# Side-chain preferences of a nanobody against CPR_1590

The surface covered by the nanobody on CPR_1590, a UPF0473 protein from Clostridium perfringens, comprised several strands, an acidic loop and a helical stretch bearing aromatic and charged residues.

Target sequence: MEEKQIMAFRDEEGNKVEFEVVAKIYLGEKNKKEYIVLSPVEGNGDEADDFVFRVDKVNDSVEYNLVEDDEEFRLVKKEYKKLLY

Starting nanobody: EVQLVESGGGLVQAGGSLRLSCAASGFTVDSWKMYWYRQAPGKQRVVVASINAFGRIRYSNSVKGRFTISRDNAKNTVYLQMNSLKPEDTAVYYCARTRSGSPSSPLHWGQGTQVTVSS

Computed backbone of the complex, before any changes:
């Protein structure tokens, strides 16, 4: 049974923006890289988008780093499609 | 050297159909959020349809059920199939792209293609 997980961020104007965690993606064999796919909870229909963050562990904290590299993004998307079927 | 080249516009009678094409170069359409916008005379440019890197599709309410956005990754091309056209669909149609997951990314636009729907 899948539970929805909500994360909150601030946009450029300081407004709170909430995202649903759509999927968790792991790439690699031994040292798997963890990614999350986020979807805006309050969608602006025609402007809605999905975001991919790499989850980096730094000491005892977690950093979420936006995936902007085209190759890295494509690899995550390829793995995501496997989850859809 | 990102380029977006729209084509397929023209003059069509109400109730007719057109298919617009947006040929892309310098990037892969599969990895970006792609839009169709339109701008009617004297109006602001508005979103008509979008397809993001995960295949999620959105339509404006005014075209929902009549227009279909799609892409062909082998041809690196995005399409807008426009059916049941109305005179209010008359506009210049633009293809655009932006980075997925970057809300402040600038849009990159094509030149536009004119669609004129006569009654």

All structures and outcomes came from comparing computed predictions, and none was measured. Each variant was made from the best design so far, called the parent. Numbering runs sequentially along each chain, without an antibody scheme.

## 1. K33R/F54I

K33R/F54I, in CDR1 and CDR2, appeared to impair predicted binding. Neither this variant nor the starting design could be placed reliably on the target, so no contacts explained the difference.

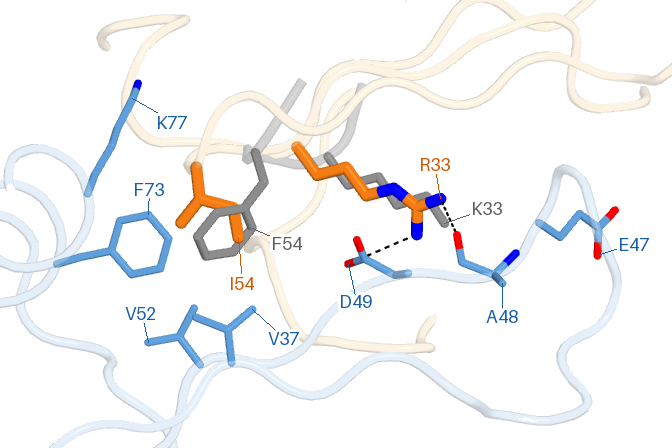
K33R/F54I near target D49, F73 and K77, with old side chains gray, new ones orange and target residues blue. Only one of the repeated predictions is pictured each time, with dashes for its possible hydrogen bonds; some don't hold up in repeat predictions, and the text doesn't count them.

## 2. K33A/R58K/G101R

K33A/R58K/G101R was a large predicted improvement and became the parent. A defined pose emerged, with A33 against target D49, and K58 touching target A48 and hydrogen-bonding to the E47 backbone. In CDR3, R101 lay against target E68 and F73 and formed a salt bridge with D70. Arginine offers reach and charge that glycine lacks, although its contribution was not isolated.

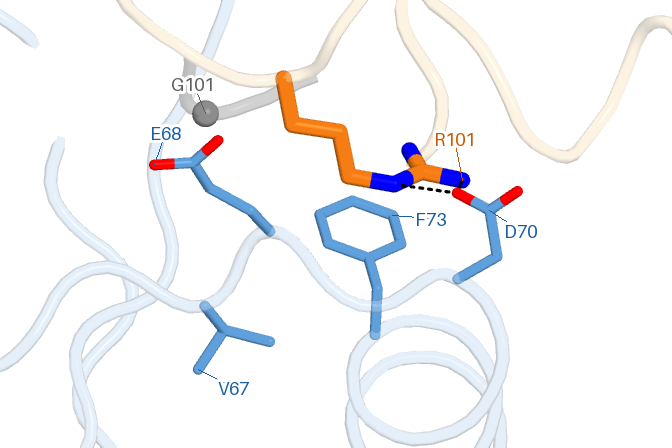
G101R beside target E68, D70 and F73, with the old binder superimposed on the new pose.

## 3. N52S/K58R

In the model, N52S/K58R rendered the binder less sticky toward the target. In CDR2, serine kept the hydrogen bond to target D50 but lost that to the A48 backbone, while R58 bonded to target S39 and P40 instead of E47. Binder P103 also left target F51. With other contacts gained, no single cause stood out.

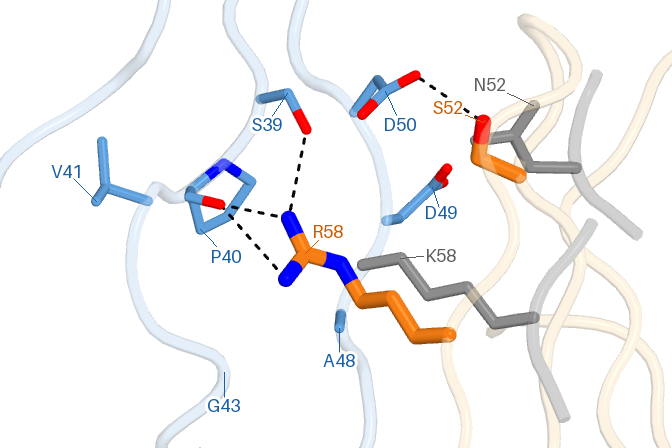
N52S/K58R near target S39, P40, A48 and D50.

## 4. W32Y/N52F

Following W32Y/N52F, predicted binding was reduced. Y32 gained a hydrogen bond to target D70, but F52 merely rested on the acidic loop, giving up the bonds to target A48 and D50. Binder D30 also lost its salt bridge with target K77. A nonpolar ring may have been a poor match for so polar a loop.

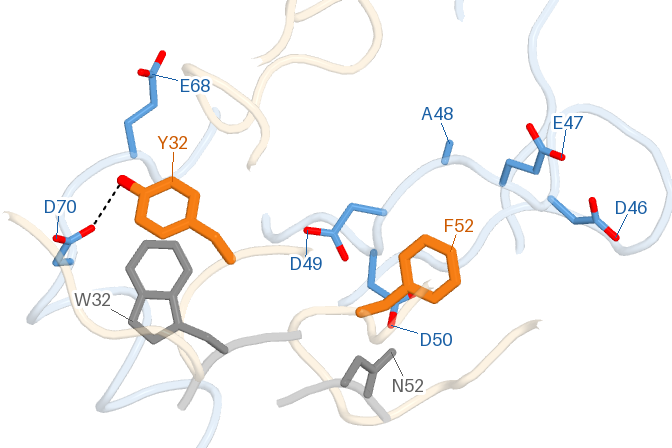
W32Y/N52F near target A48, D49, D50 and D70.

## 5. W32K/A53M/K58H

W32K/A53M/K58H was expected to bind far less tightly than the parent, and its placement became uncertain. A53 had sat against target F73, where methionine may have been too large, but the other two changes could equally have contributed.

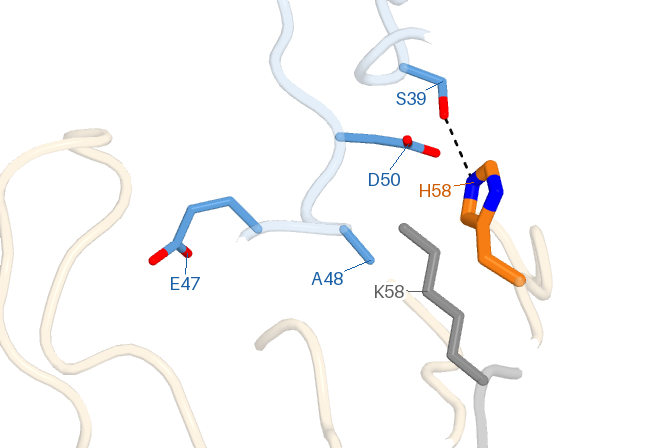
K58H with target S39, E47, A48 and D50.

## 6. N52S/S104G

After N52S/S104G, the target was predicted to be bound about as well as by the parent, which was retained. S52 again kept the bond to target D50 and lost that to A48. The backbones of binder A53, F54 and G104 gained bonds to target D49, D50 and E47, respectively, perhaps offsetting this loss.

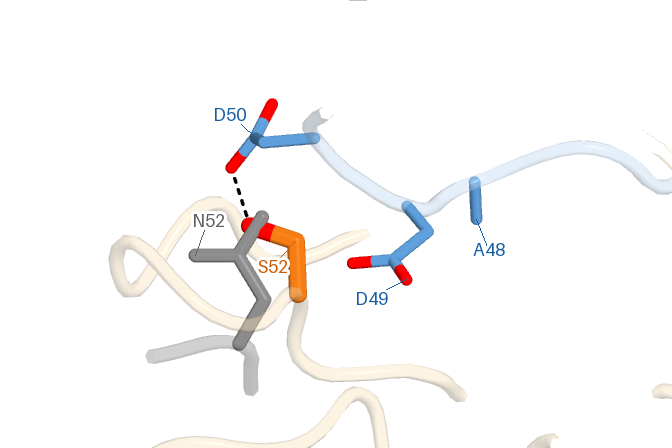
N52S beside target A48, D49 and D50.

## 7. S31L/A33G/K58R/S104G

S31L/A33G/K58R/S104G appeared to weaken modelled binding. L31 reached target R74 and K77, both glycines made backbone bonds to the acidic loop, and R58 added a bond to the target P40 backbone. Binder R101 no longer lay against target E68, but the contacts were mostly gains and did not readily explain the outcome.

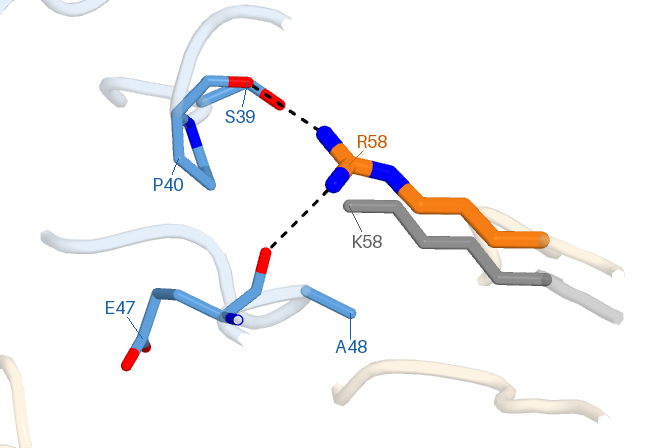
K58R among target S39, P40, E47 and A48.

## 8. S31L/K58R/T98P/S102A

S31L/K58R/T98P/S102A amounted to a slight predicted improvement and was carried forward. L31 leaned on target R74, whose long side chain offers nonpolar surface, and R58 kept the contacts of lysine. Binder Y35 and Y37 gained hydrogen bonds to the target A48 backbone and D46, respectively. Positions 98 and 102 still only grazed the target; proline may have stiffened CDR3, but no change could be credited alone.

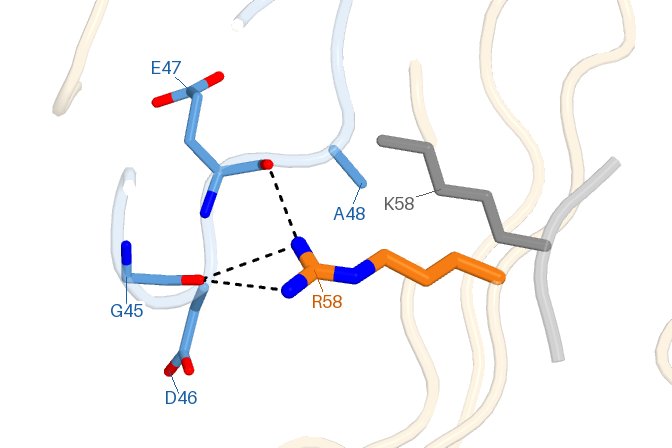
K58R beside target D46, E47 and A48.

## 9. L31P/R101Y

L31P/R101Y made the modelled binder far less sticky, leaving no reliable pose. In the parent, L31 had touched target R74, and R101 had engaged target E68, D70 and F73. Tyrosine removed a positive charge and proline restricted the CDR1 backbone, and either could have mattered.

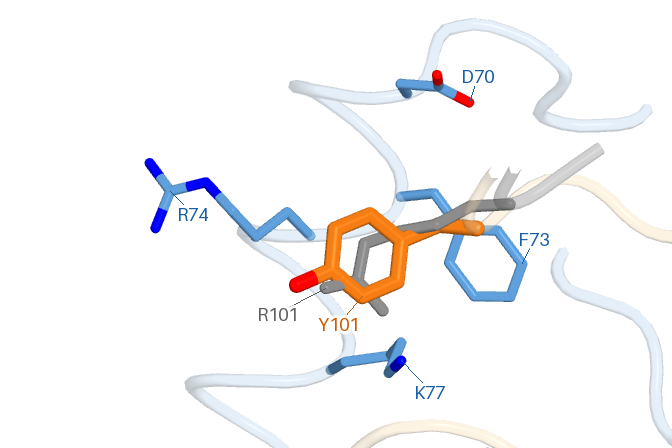
R101Y near target D70, F73 and R74, with the old binder superimposed on the new pose.

## 10. R101Y/P103F

With R101Y/P103F, computed binding declined. Y101 still covered target E68 and F73, but a hydrogen bond replaced the salt bridge with D70. F103 kept the contacts with target F19 and F51 and added target F53. The extra aromatic contact apparently failed to offset the lost charge pair or rearrangements at the acidic loop.

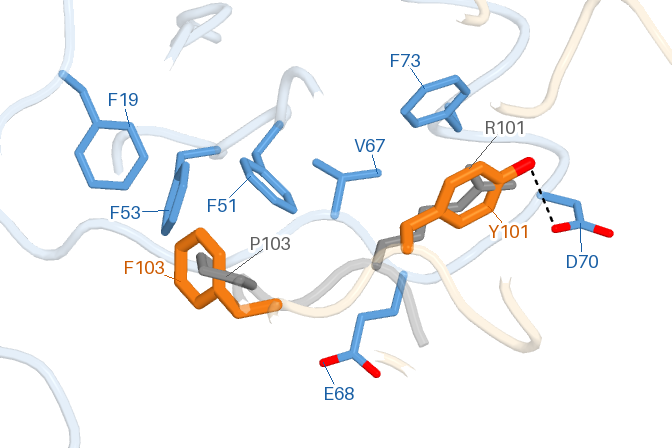
R101Y/P103F with target F19, F51, F53, D70 and F73.

## 11. N52S/R101Y

N52S/R101Y was predicted to bind less tightly than the parent. Y101 again gave up the salt bridge with target D70, while binder S52 and Y35 lacked the parent's bonds to target A48. A third setback involving Y101 suggested a preference for arginine, although tyrosine was never tested alone.

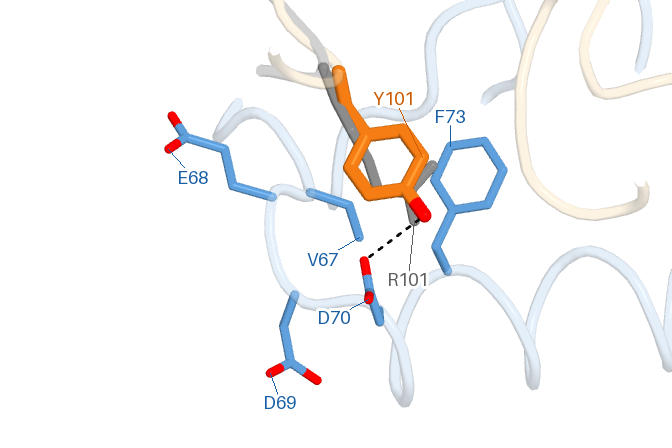
R101Y beside target E68, D70 and F73.

## 12. A33G/N52S

Following A33G/N52S, the target was expected to be bound slightly better, and this variant became the parent. G33 traded side-chain contact for a backbone bond to target D49, and S52 kept the bond to target D50. Binder Y35 and A53 gained bonds to target D49, and binder F54 to D50. Smaller residues may have let the acidic loop approach the binder backbone. Both changes had occurred in variants that were not retained, so any benefit seemed to depend on context.

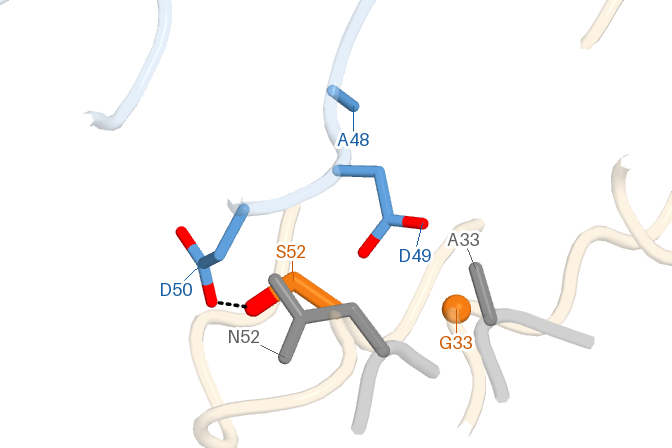
A33G/N52S beside target A48, D49 and D50.

## 13. A53N/R58N

A53N/R58N appeared to impair computed binding. N53 added contacts with target D49 and D50, but binder G33 and Y35 lost their bonds to D49. The shorter N58 lost the bond to the target P40 backbone and scarcely reached A48. Crowding at position 53 and insufficient reach at 58 were both plausible causes.

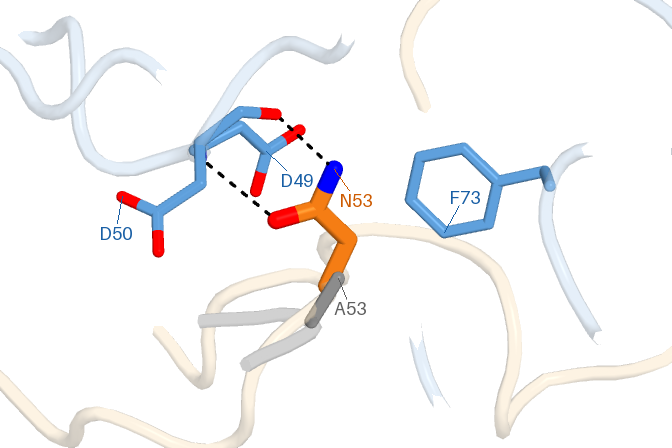
A53N with target D49, D50 and F73.

## 14. S52R/A53H/F54L/R101L

S52R/A53H/F54L/R101L was a large predicted setback. R52 lost the bond to target D50, L54 no longer reached target V52, and L101 could not pair with target D70. R52 and H53 made new bonds to the acidic loop, but binder G33 and Y35 each lost one, suggesting that the added bulk disturbed its fit.

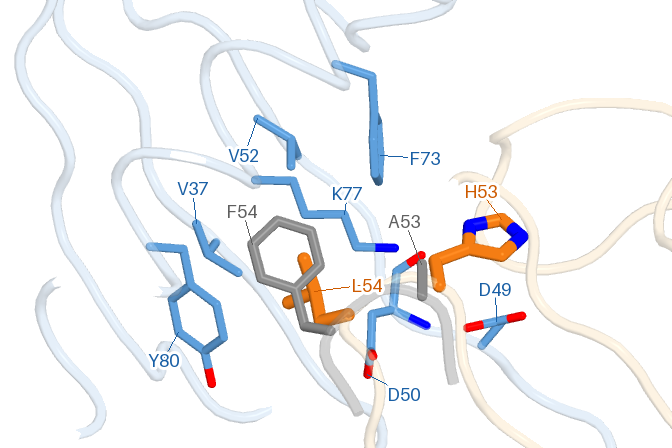
A53H/F54L among target V37, D49, D50, V52, F73 and Y80.

## 15. D30L/L31D/S50L/R58K

D30L/L31D/S50L/R58K left the binder less sticky in the prediction. L30 forfeited salt bridges with target K77 and K81, and D31 restored only the first, at the expense of contact with target R74. L50 and K58 both touched target A48, yet binder G33, Y35 and Y37 lost bonds to that loop. The negative charge may have been better placed at position 30.

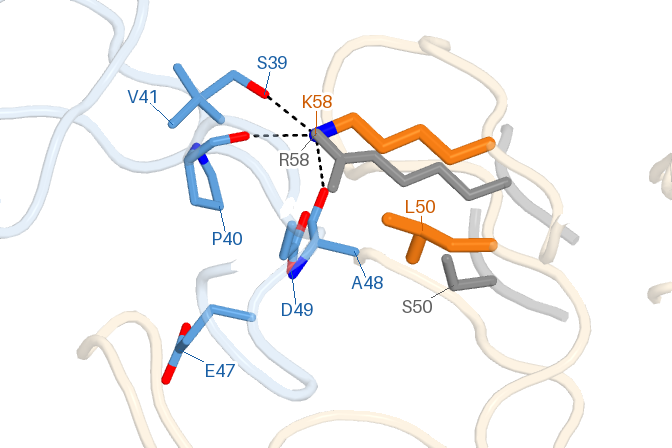
S50L/R58K near target S39, P40 and A48.

## 16. G33Y/R56Q/P98R

Following G33Y/R56Q/P98R, predicted binding was greatly reduced, and the pose shifted. Y33 contacted target D49 and D50 but lacked the backbone bond of glycine, Q56 lost the bond to target S39, and R98 found no stable partner. Binder Y35 and Y37 also lost bonds to the acidic loop, possibly because the large ring displaced it.

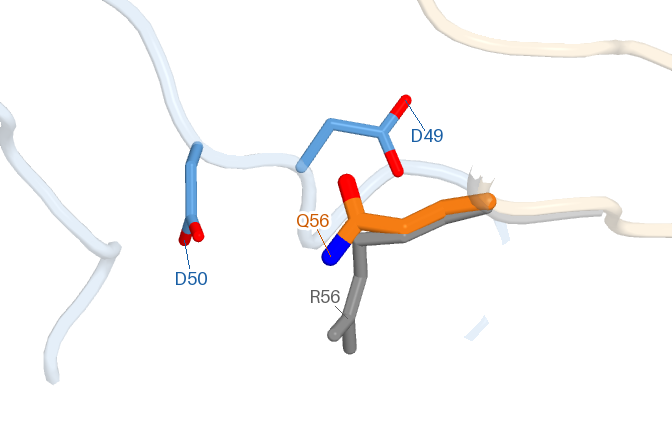
R56Q near target D49 and D50, with the old binder superimposed on the new pose.

## What the predictions favored

Variant 12 was the best overall and was predicted to bind far better than the start, with moderate confidence in its interface. It carried S31L/K33G/N52S/T98P/G101R/S102A, position 58 having returned to arginine.

Final sequence: EVQLVESGGGLVQAGGSLRLSCAASGFTVDLWGMYWYRQAPGKQRVVVASISAFGRIRYSNSVKGRFTISRDNAKNTVYLQMNSLKPEDTAVYYCARPRSRAPSSPLHWGQGTQVTVSS

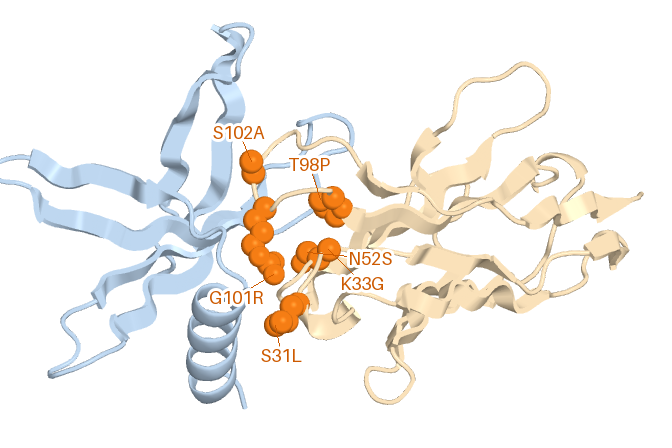
The final complex, with the target pale blue, the binder pale orange and side chains differing from the start as orange spheres.

At the acidic loop, target D46 to D50, the predictions favored small binder residues (G33, S52 and A53), with hydrogen bonds supplied by the backbone, serine, Y35 and Y37. Beside it, the long side chains of binder R56 and R58 reached target S39 and P40. Binder F54 provided an aromatic ring against target V37, V52, F73 and Y80, and binder P103 covered target F19 and F51.

Along the helix, the predictions favored complementary charges, with binder R101 facing target D70 and binder D30 facing target K77 and K81, while nonpolar L31 rested on target R74. They disfavored variants with bulky residues at binder positions 33, 52 or 53, shorter ones at 56 or 58, or no charge at 30 or 101. Because every variant combined changes, these preferences remained inferences.